Mutating a minibinder against a Paenibacillus zinc finger protein

The starting design was a 75-residue minibinder of three helices, and modelling found no reliable way to seat it on its target, a zinc finger domain-containing protein from Paenibacillus. All structures and outcomes here were predicted by computation, and none was measured.

The target sequence, possibly one domain of the protein: KKRGEEPLAPSFTPERFKEIVSGKSTKIKPLLLNQEYVVGIGNIYVDEALHRARIHPETGAKALTSSQLDLLHHAIVATLTEAVNAGGSSVKSYVNGQGESGSYQHQLLIYGRKDQPCASCGTLIEKTVVGGRGTHYCPSCQPQAGISK

The starting binder: GEERERFIREAIREIAELEEEMRRKRDERLQRRFSYLLLQAIIVLTALRENTADEEEDMEELRYIIRRMARVVRQ

This is the structural model for those sequences.
């Protein structure tokens, strides 16, 4: 089975990311969860990266502009880098809510926050299902692209 | 319910044991691979604690991640 790019590898450049996304007919969130394209982002950090990049999870990959792809690439790398750096302690600290691992839960801006105010704009966060996976997004920060009528 | 909570406790114990074994490794590449798998495990643990509709799928995914972590430790 073909394995995709590793998002924290030097080879995962903005240009490479654009090549991966180019021509794909799928929605962006399922694309990012497909291990044949990008490996190991995971459901939580796809939602976090899409929020940071201000992209709706159901946006068609073909509809994303070069500028949006630059922002999304940066958001993916930054989100995962920050998570790895913050969560480098242990699962024990995660469970107990102590130490650095326990505090990484407070760094999540969108995931698990349905009906809570978006940290960026205050709009209540919504949850839906995209590609069979629970998906959190801010409808104000991540507007669905209606321009393509 | 009680089965999900017991599964979570047992998974956390097993991951903690693997973490302790990884602390003795000196190979930075293996430690980075383990840390990335740990991140994925925490993602799935969070989903399980939220009691989503896909509980059995999440349990199976976490078992898979733990097996991958054990492989790294054995290298």
């Amino acid at each position: 089975k073909k394995r995709g790019e590793e998002p924290l590898a030097p080879s995962f450049t903005p240009e490479r990311f654009k090549e991966i996304v180019s021509g794909k007919s799928t929605k962006i969130k399922p694309l990012l969860l497909n291990q044949e394209y990008v490996v190991g982002i995971g459901n939580i950090y796809v939602d976090e990266a899409l929020h940071r990049a201000r992209i709706h999870p159901e946006t068609g990959a073909k509809a994303l502009t070069s500028s949006q792809l630059d922002l999304l690439h940066h958001a993916i790398v930054a989100t995962l880098t920050e998570a790895v750096n913050a969560g480098g302690s242990s699962v024990k600290s995660y469970v107990n809510g102590q130490g650095e691992s326990g505090s990484y839960q407070h760094q999540l801006l969108i995931y698990g926050r349905k009906d809570q105010p978006c940290a960026s704009c205050g709009t209540l966060i919504e949850k839906t299902v995209v590609g069979g996976r629970g998906t959190h997004y801010c409808p104000s920060c991540q507007p669905q692209a209606g321009i393509s009528k | 319910g009680e089965e999900r909570e017991r599964f979570i406790r047992e998974a956390i114990r097993e991951i903690a044991e693997l973490e302790e074994e990884m602390r003795r490794k000196r190979d930075e590449r293996l430690q980075r691979r383990f840390s990335y798998l740990l991140l994925q495990a925490i993602i799935v643990l969070t989903a399980l604690r939220e009691n989503t509709a896909d509980e059995e799928e999440d349990m199976e995914e976490l078992r898979y991640i733990i097996r991958r972590m054990a492989r790294v430790v054995r290298q």

Each design was made from the current lead, the best binder so far, and compared with it. Mutations always refer to the binder.

The first design carried Leu45Trp in the second helix, where the leucine had no assignable partners. The predicted effect was neutral. The binder still lacked a dependable placement, and the starting design remained the current lead.

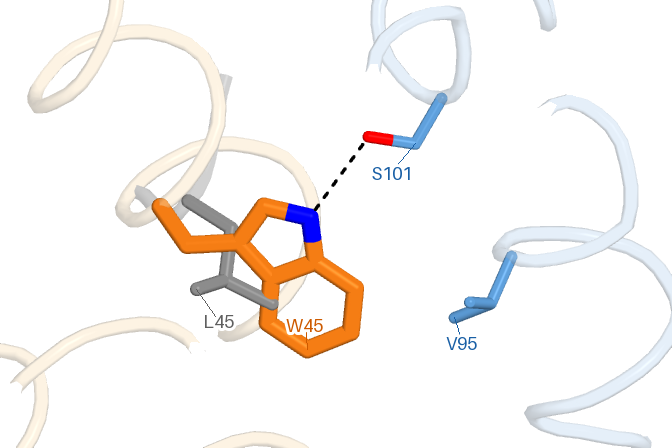
Leu45Trp near target Val95 and Ser101, with the old binder overlaid on the new pose, the old side chain gray, the new one orange and target residues blue. In every panel, a dashed line is a polar contact in that particular model; the text goes by what most predictions agree on, which may be fewer bonds.

Glu19Tyr replaced an acid in the first helix, also without known partners, with an aromatic ring. The calculation showed no preference. The binder's position stayed uncertain, and the mutation was dropped.

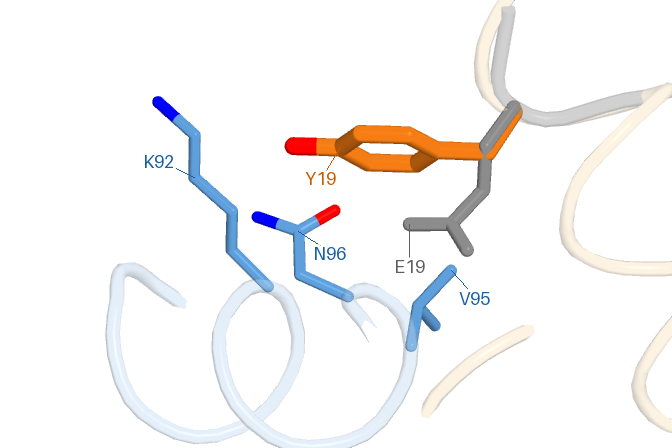
Glu19Tyr near target Lys92, Val95 and Asn96, with the old binder overlaid.

Glu19Met/Leu39Phe altered the first and second helices together, at residues with no established contacts. It was expected neither to help nor to hurt. The model did place Met19 against target Val95, and Phe39 against target Tyr45, Ala83, Ala86, Gly87 and His106, but this packing brought no clear advantage and neither mutation was kept.

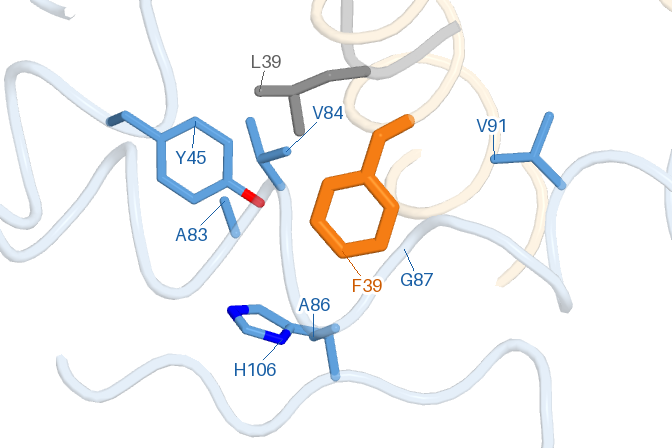
Leu39Phe among target Tyr45, Ala83, Ala86, Gly87 and His106.

Glu61Asp shortened an acid in the third helix whose partners were likewise undefined. The prediction was essentially unchanged, so glutamate stayed. With neither version reliably docked, the comparison said little about the side-chain length this position needed.

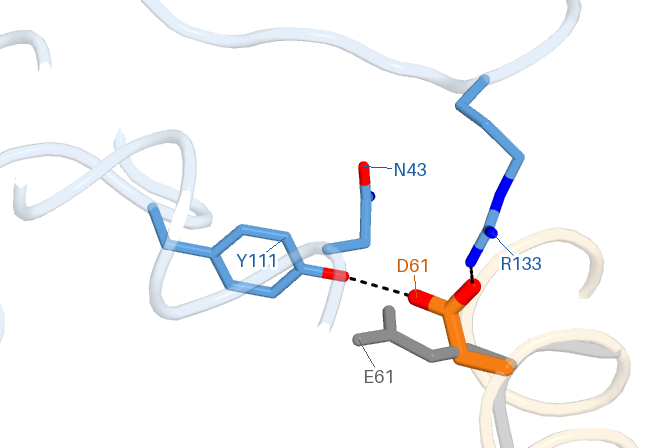
Glu61Asp near target Asn43, Tyr111 and Arg133, with the old binder overlaid.

Arg33Glu reversed a charge in the second helix, where the arginine had no identifiable partner. The calculation strongly favored it, and it became the current lead. The binder now took a definite position, with Glu33 forming a salt bridge to target Arg3. The original arginine had probably been repelled there, so a single mutation may have both removed an obstacle to docking and supplied an attraction.

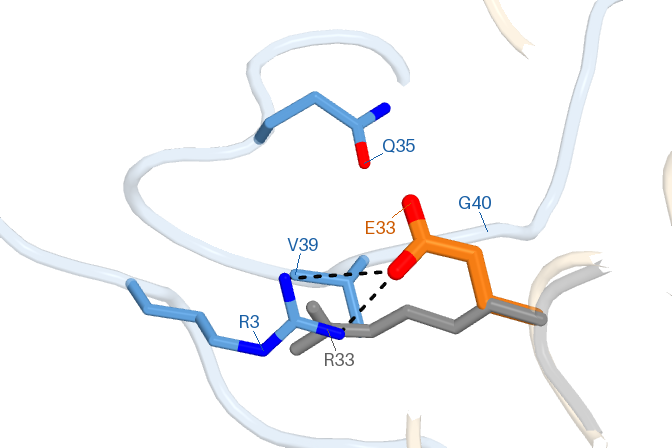
Arg33Glu near target Arg3, Gln35, Val39 and Gly40, with the old binder overlaid.

Gln40Leu/Glu61Leu made two polar residues hydrophobic. In the second helix, Gln40 had hydrogen-bonded to the backbone of target Ile41, Asn43 and Ile44 and rested against target Gly42, Ile44 and Tyr45, while Glu61 had formed a salt bridge with target Arg133. The predicted effect was strongly negative, and the binder could no longer be placed reliably. Leucine's side chain can supply neither hydrogen bonds nor charge, which probably explains the loss, although the blame could not be divided between the mutations.

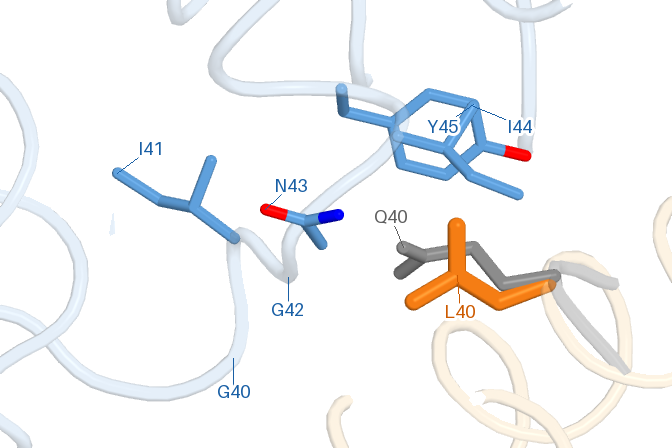
Gln40Leu overlaid on the earlier pose, beside target Gly40 through Tyr45.

Asp54Trp changed a loop residue that had formed a salt bridge with target Lys127. This was expected to hurt. Trp54 found no lasting partner, and contacts shifted elsewhere, with binder Thr46 and Gln75 losing hydrogen bonds to target Tyr94 and Arg3, respectively. The loop had apparently given up a useful charge pair for a ring with nowhere to settle.

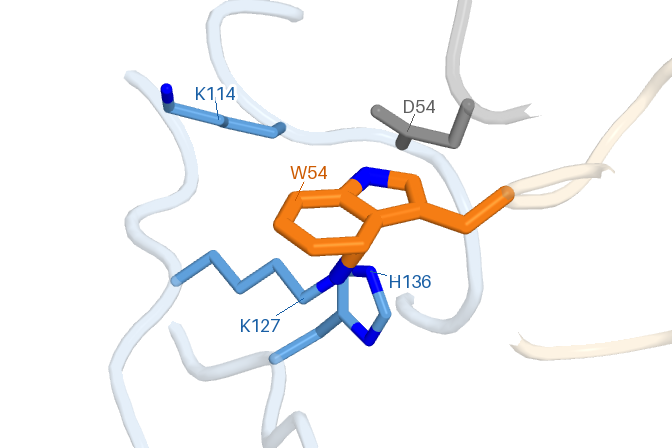
Asp54Trp near target Lys114, Lys127 and His136.

Ile12Val trimmed a first-helix residue that lay against target Val91 and Val95. The calculation was indifferent, and isoleucine was retained. Valine reached the same partners, suggesting that this hydrophobic patch tolerated a slightly smaller side chain, even though binder Ile43 lost its contact with target Gln105 and binder Thr46 its backbone hydrogen bond with target Tyr94.

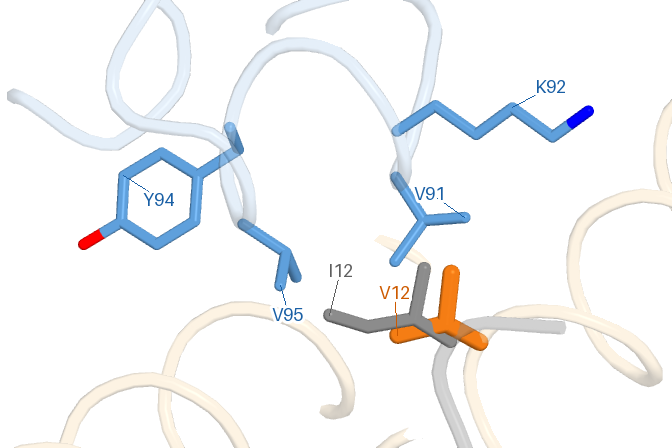
Ile12Val beside target Val91, Lys92, Tyr94 and Val95.

Leu45Phe enlarged a residue that had packed against target Tyr94. The design was disfavored by the calculation. Phe45 still met that tyrosine, but binder Gln40 exchanged its hydrogen bonds to the backbone of target Ile41 and Ile44 for bonding to Gly42. The stiffer, bulkier side chain may have nudged the second helix and disturbed polar contacts farther along it.

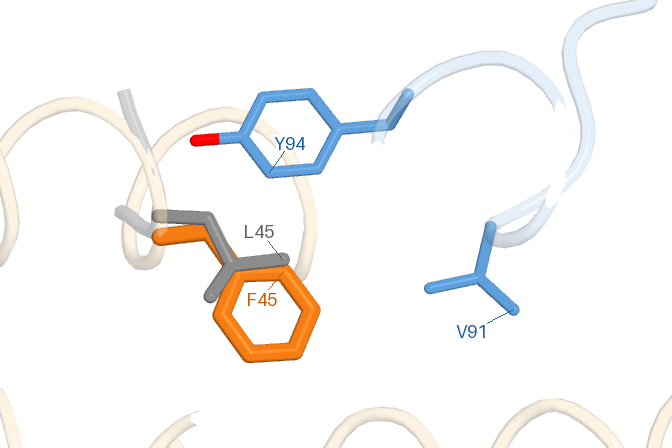
Leu45Phe beside target Val91 and Tyr94.

Gln40Glu/Ala47Met changed the glutamine that bonded to the target backbone and a second-helix alanine that only grazed target Gln105. The predicted effect was positive, and both mutations joined Arg33Glu in the current lead. Glu40 kept the glutamine's packing and hydrogen-bonded to the backbone of target Ile44 and Tyr45, while Met47 reached target Tyr111. Binder Arg29 also gained a salt bridge to target Glu6. Target Ile44 and Tyr45 lie near the start of a helix, where free backbone NH groups typically welcome a carboxylate. Either that match or the longer reach of methionine could have produced the gain.

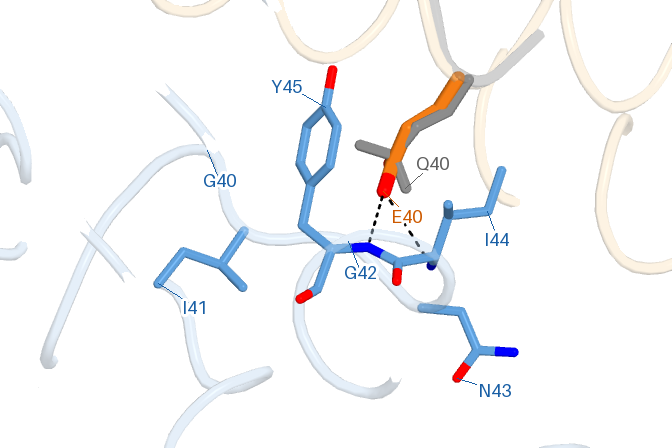
Gln40Glu beside target Gly40 through Tyr45.

Glu40Trp put a large ring in place of the glutamate nestled against target Gly42, Ile44 and Tyr45. It was expected to hurt badly. The binder shifted, Trp40 lay against target Glu6, Val39 and Gly40 instead, and the salt bridge from binder Glu33 to target Arg3 was among those lost. Tryptophan was probably too large for the original site, and it could not accept hydrogen bonds as glutamate had.

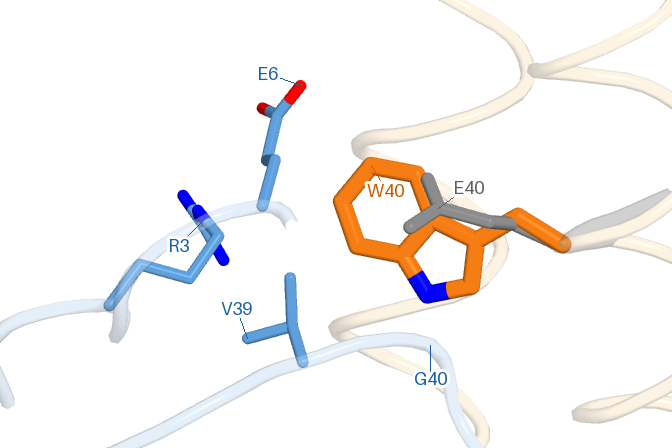
Glu40Trp near target Arg3, Glu6, Val39 and Gly40, with the old binder overlaid.

Glu61Thr replaced the acid that touched target Asn43 and paired with target Arg133. Here the predicted effect was negative. Thr61 merely brushed target Tyr111 and Arg133, presumably lacking both the reach and the charge to engage the arginine. Because this mutation was made alone, it gave direct evidence that Glu61 mattered in the docked model.

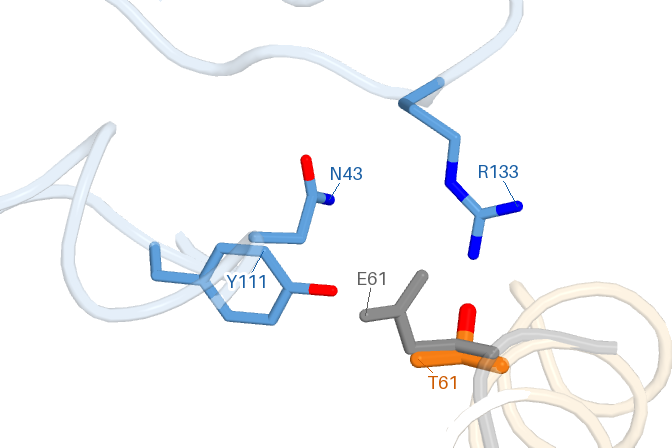
Glu61Thr near target Asn43, Tyr111 and Arg133.

Leu39Trp/Glu61Arg changed a leucine resting on target Ala83 along with the same acidic partner of target Arg133. The calculation heavily disfavored the pair. Trp39 hydrogen-bonded to the backbone of target Ala83 and spread over Ala86, Gly87 and Tyr104. Arg61 hydrogen-bonded to target Tyr111 but brought its positive charge close to Arg133, and binder Glu40 traded its bonds to target Ile44 and Tyr45 for bonding to Asn43. Repulsion and this rearrangement plausibly outweighed the added contacts, though neither mutation was tested alone.

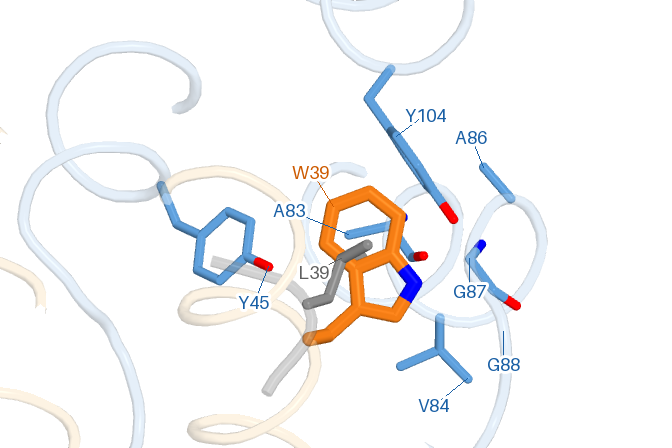
Leu39Trp among target Tyr45, Ala83, Ala86, Gly87 and Tyr104.

Glu40Val placed a short, branched side chain where glutamate had bonded to the backbone of target Ile44 and Tyr45. The predicted effect was large and negative. No dependable docking arrangement remained. Since small valine fared poorly just as large tryptophan had, the likely common cause was the loss of a hydrogen-bond acceptor able to reach the target backbone.

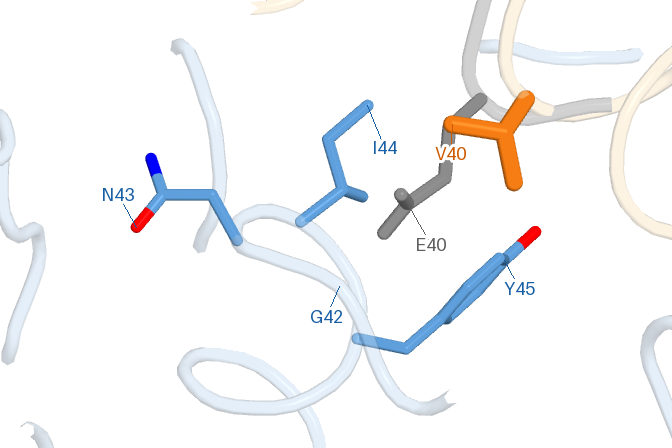
Glu40Val with target Gly42, Asn43, Ile44 and Tyr45.

Tyr36Leu changed a second-helix residue that had touched target Pro7, Leu8, Gly40, Leu80 and Val84 and made a backbone hydrogen bond with target Tyr45. This was expected to help, and the design became the current lead. Leu36 preserved the hydrogen bond and packed against target Tyr45, Leu80, Ala83 and Val84. The smaller aliphatic side chain seemed to fit this hydrophobic patch on the target's helices better than tyrosine, which had extended toward the neighbouring loops.

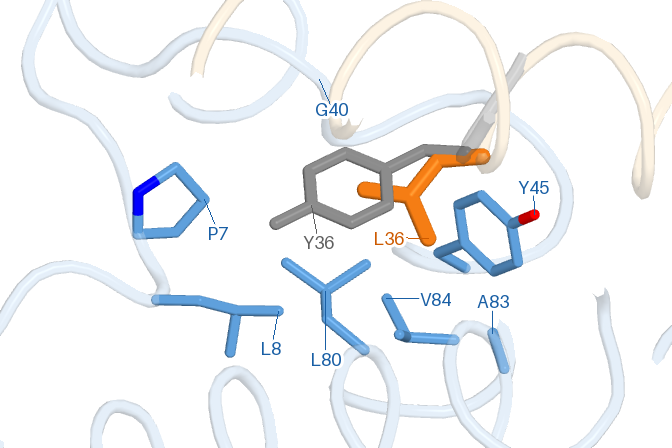
Tyr36Leu among target Pro7, Leu8, Tyr45, Leu80, Ala83 and Val84.

Arg32Leu/Arg68His replaced two arginines. Arg32, in the second helix, had only skimmed target Glu6, Leu8 and Val84, while Arg68, in the third, had packed against target Gln35 and hydrogen-bonded to it. The calculation favored the design, making it the current lead. Leu32 settled on target Val84, and His68 maintained the interactions with Gln35. Binder Glu61 gained a hydrogen bond to target Asn43, and binder Arg29 paired with target Glu6, although it also approached the like-charged Arg3. Leu32 may have extended the hydrophobic surface beside binder Leu36, but its contribution could not be separated from that of His68.

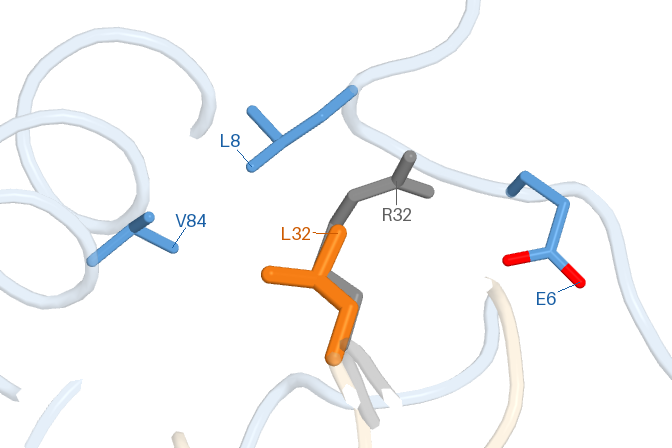
Arg32Leu near target Glu6, Leu8 and Val84.

Leu32Arg/Glu40Gln restored two original residues, replacing the leucine on target Val84 and the glutamate bonded to the backbone of target Asn43, Ile44 and Tyr45. Together they were expected to hurt. Arg32 formed a salt bridge with target Glu6 and Gln40 bonded to the backbone of target Ile41, Asn43 and Ile44, but binder Glu19, Leu36 and Ile43 lost packing against target Val91, Ala83 and Leu108, respectively. The result was consistent with a preference for Leu32, Glu40 or both, without distinguishing among these possibilities.

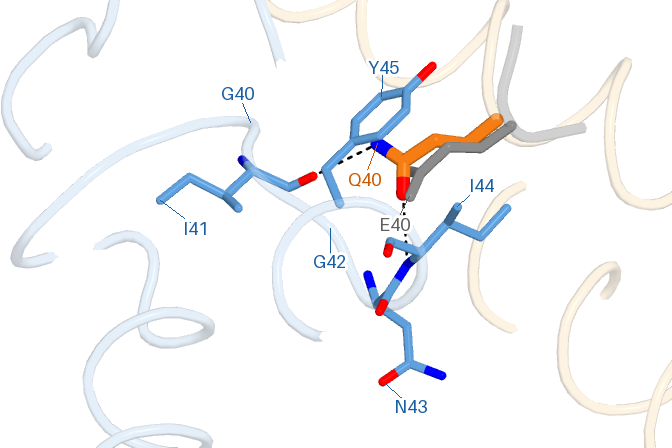
Glu40Gln beside target Gly40 through Tyr45.

Glu50Lys reversed the charge of a second-helix residue that had no persistent contact with the target. The predicted effect was negligible, and the current lead stood. Lys50 found no partner either, so its charge probably lay too far from the target to matter.

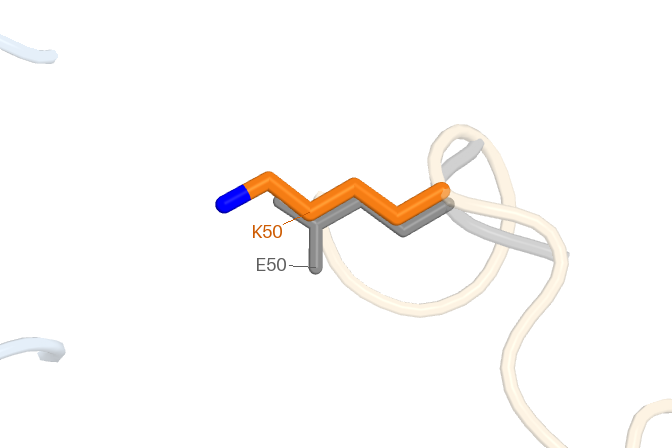
Glu50Lys, with no target residue near enough to be drawn.

The best design overall was therefore Arg32Leu/Arg33Glu/Tyr36Leu/Gln40Glu/Ala47Met/Arg68His. It was strongly favored over the start and had a confidently predicted interface.

Its sequence: GEERERFIREAIREIAELEEEMRRKRDERLQLEFSLLLLEAIIVLTMLRENTADEEEDMEELRYIIRHMARVVRQ

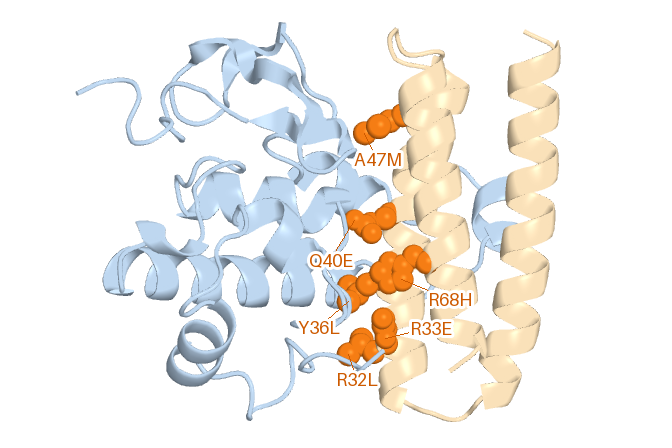
The whole final complex, with the target pale blue, the binder pale orange and side chains that differ from the start as orange spheres.

Taken together, the predictions favored a binder whose second helix carried most of the interface, held in place by well-matched polar groups. They favored an acid at binder position 33 facing target Arg3, the mutation behind the largest predicted gain. Position 40 appeared to need a hydrogen-bond acceptor reaching the backbone of target Asn43 to Tyr45: glutamine served, and glutamate featured in the best designs, though that exchange was never tested alone. Acids were also preferred at binder positions 54 and 61, opposite target Lys127 and Arg133.

Around these polar contacts, the calculation favored moderately sized hydrophobic side chains: leucine at binder position 36 against target Tyr45, Leu80, Ala83 and Val84, leucine at 45 against target Tyr94, and either isoleucine or valine at 12 against target Val91 and Val95. Binder Leu32, Met47 and His68, meeting target Val84, Tyr111 and Gln35, respectively, were supported only as members of paired mutations. The predictions argued against hydrophobic residues at binder position 40, aromatic rings in place of Leu36, Leu45 or Asp54, loss of the acid at 61, and arginine at 33 or, less certainly, at 61, where it faced an arginine of the target.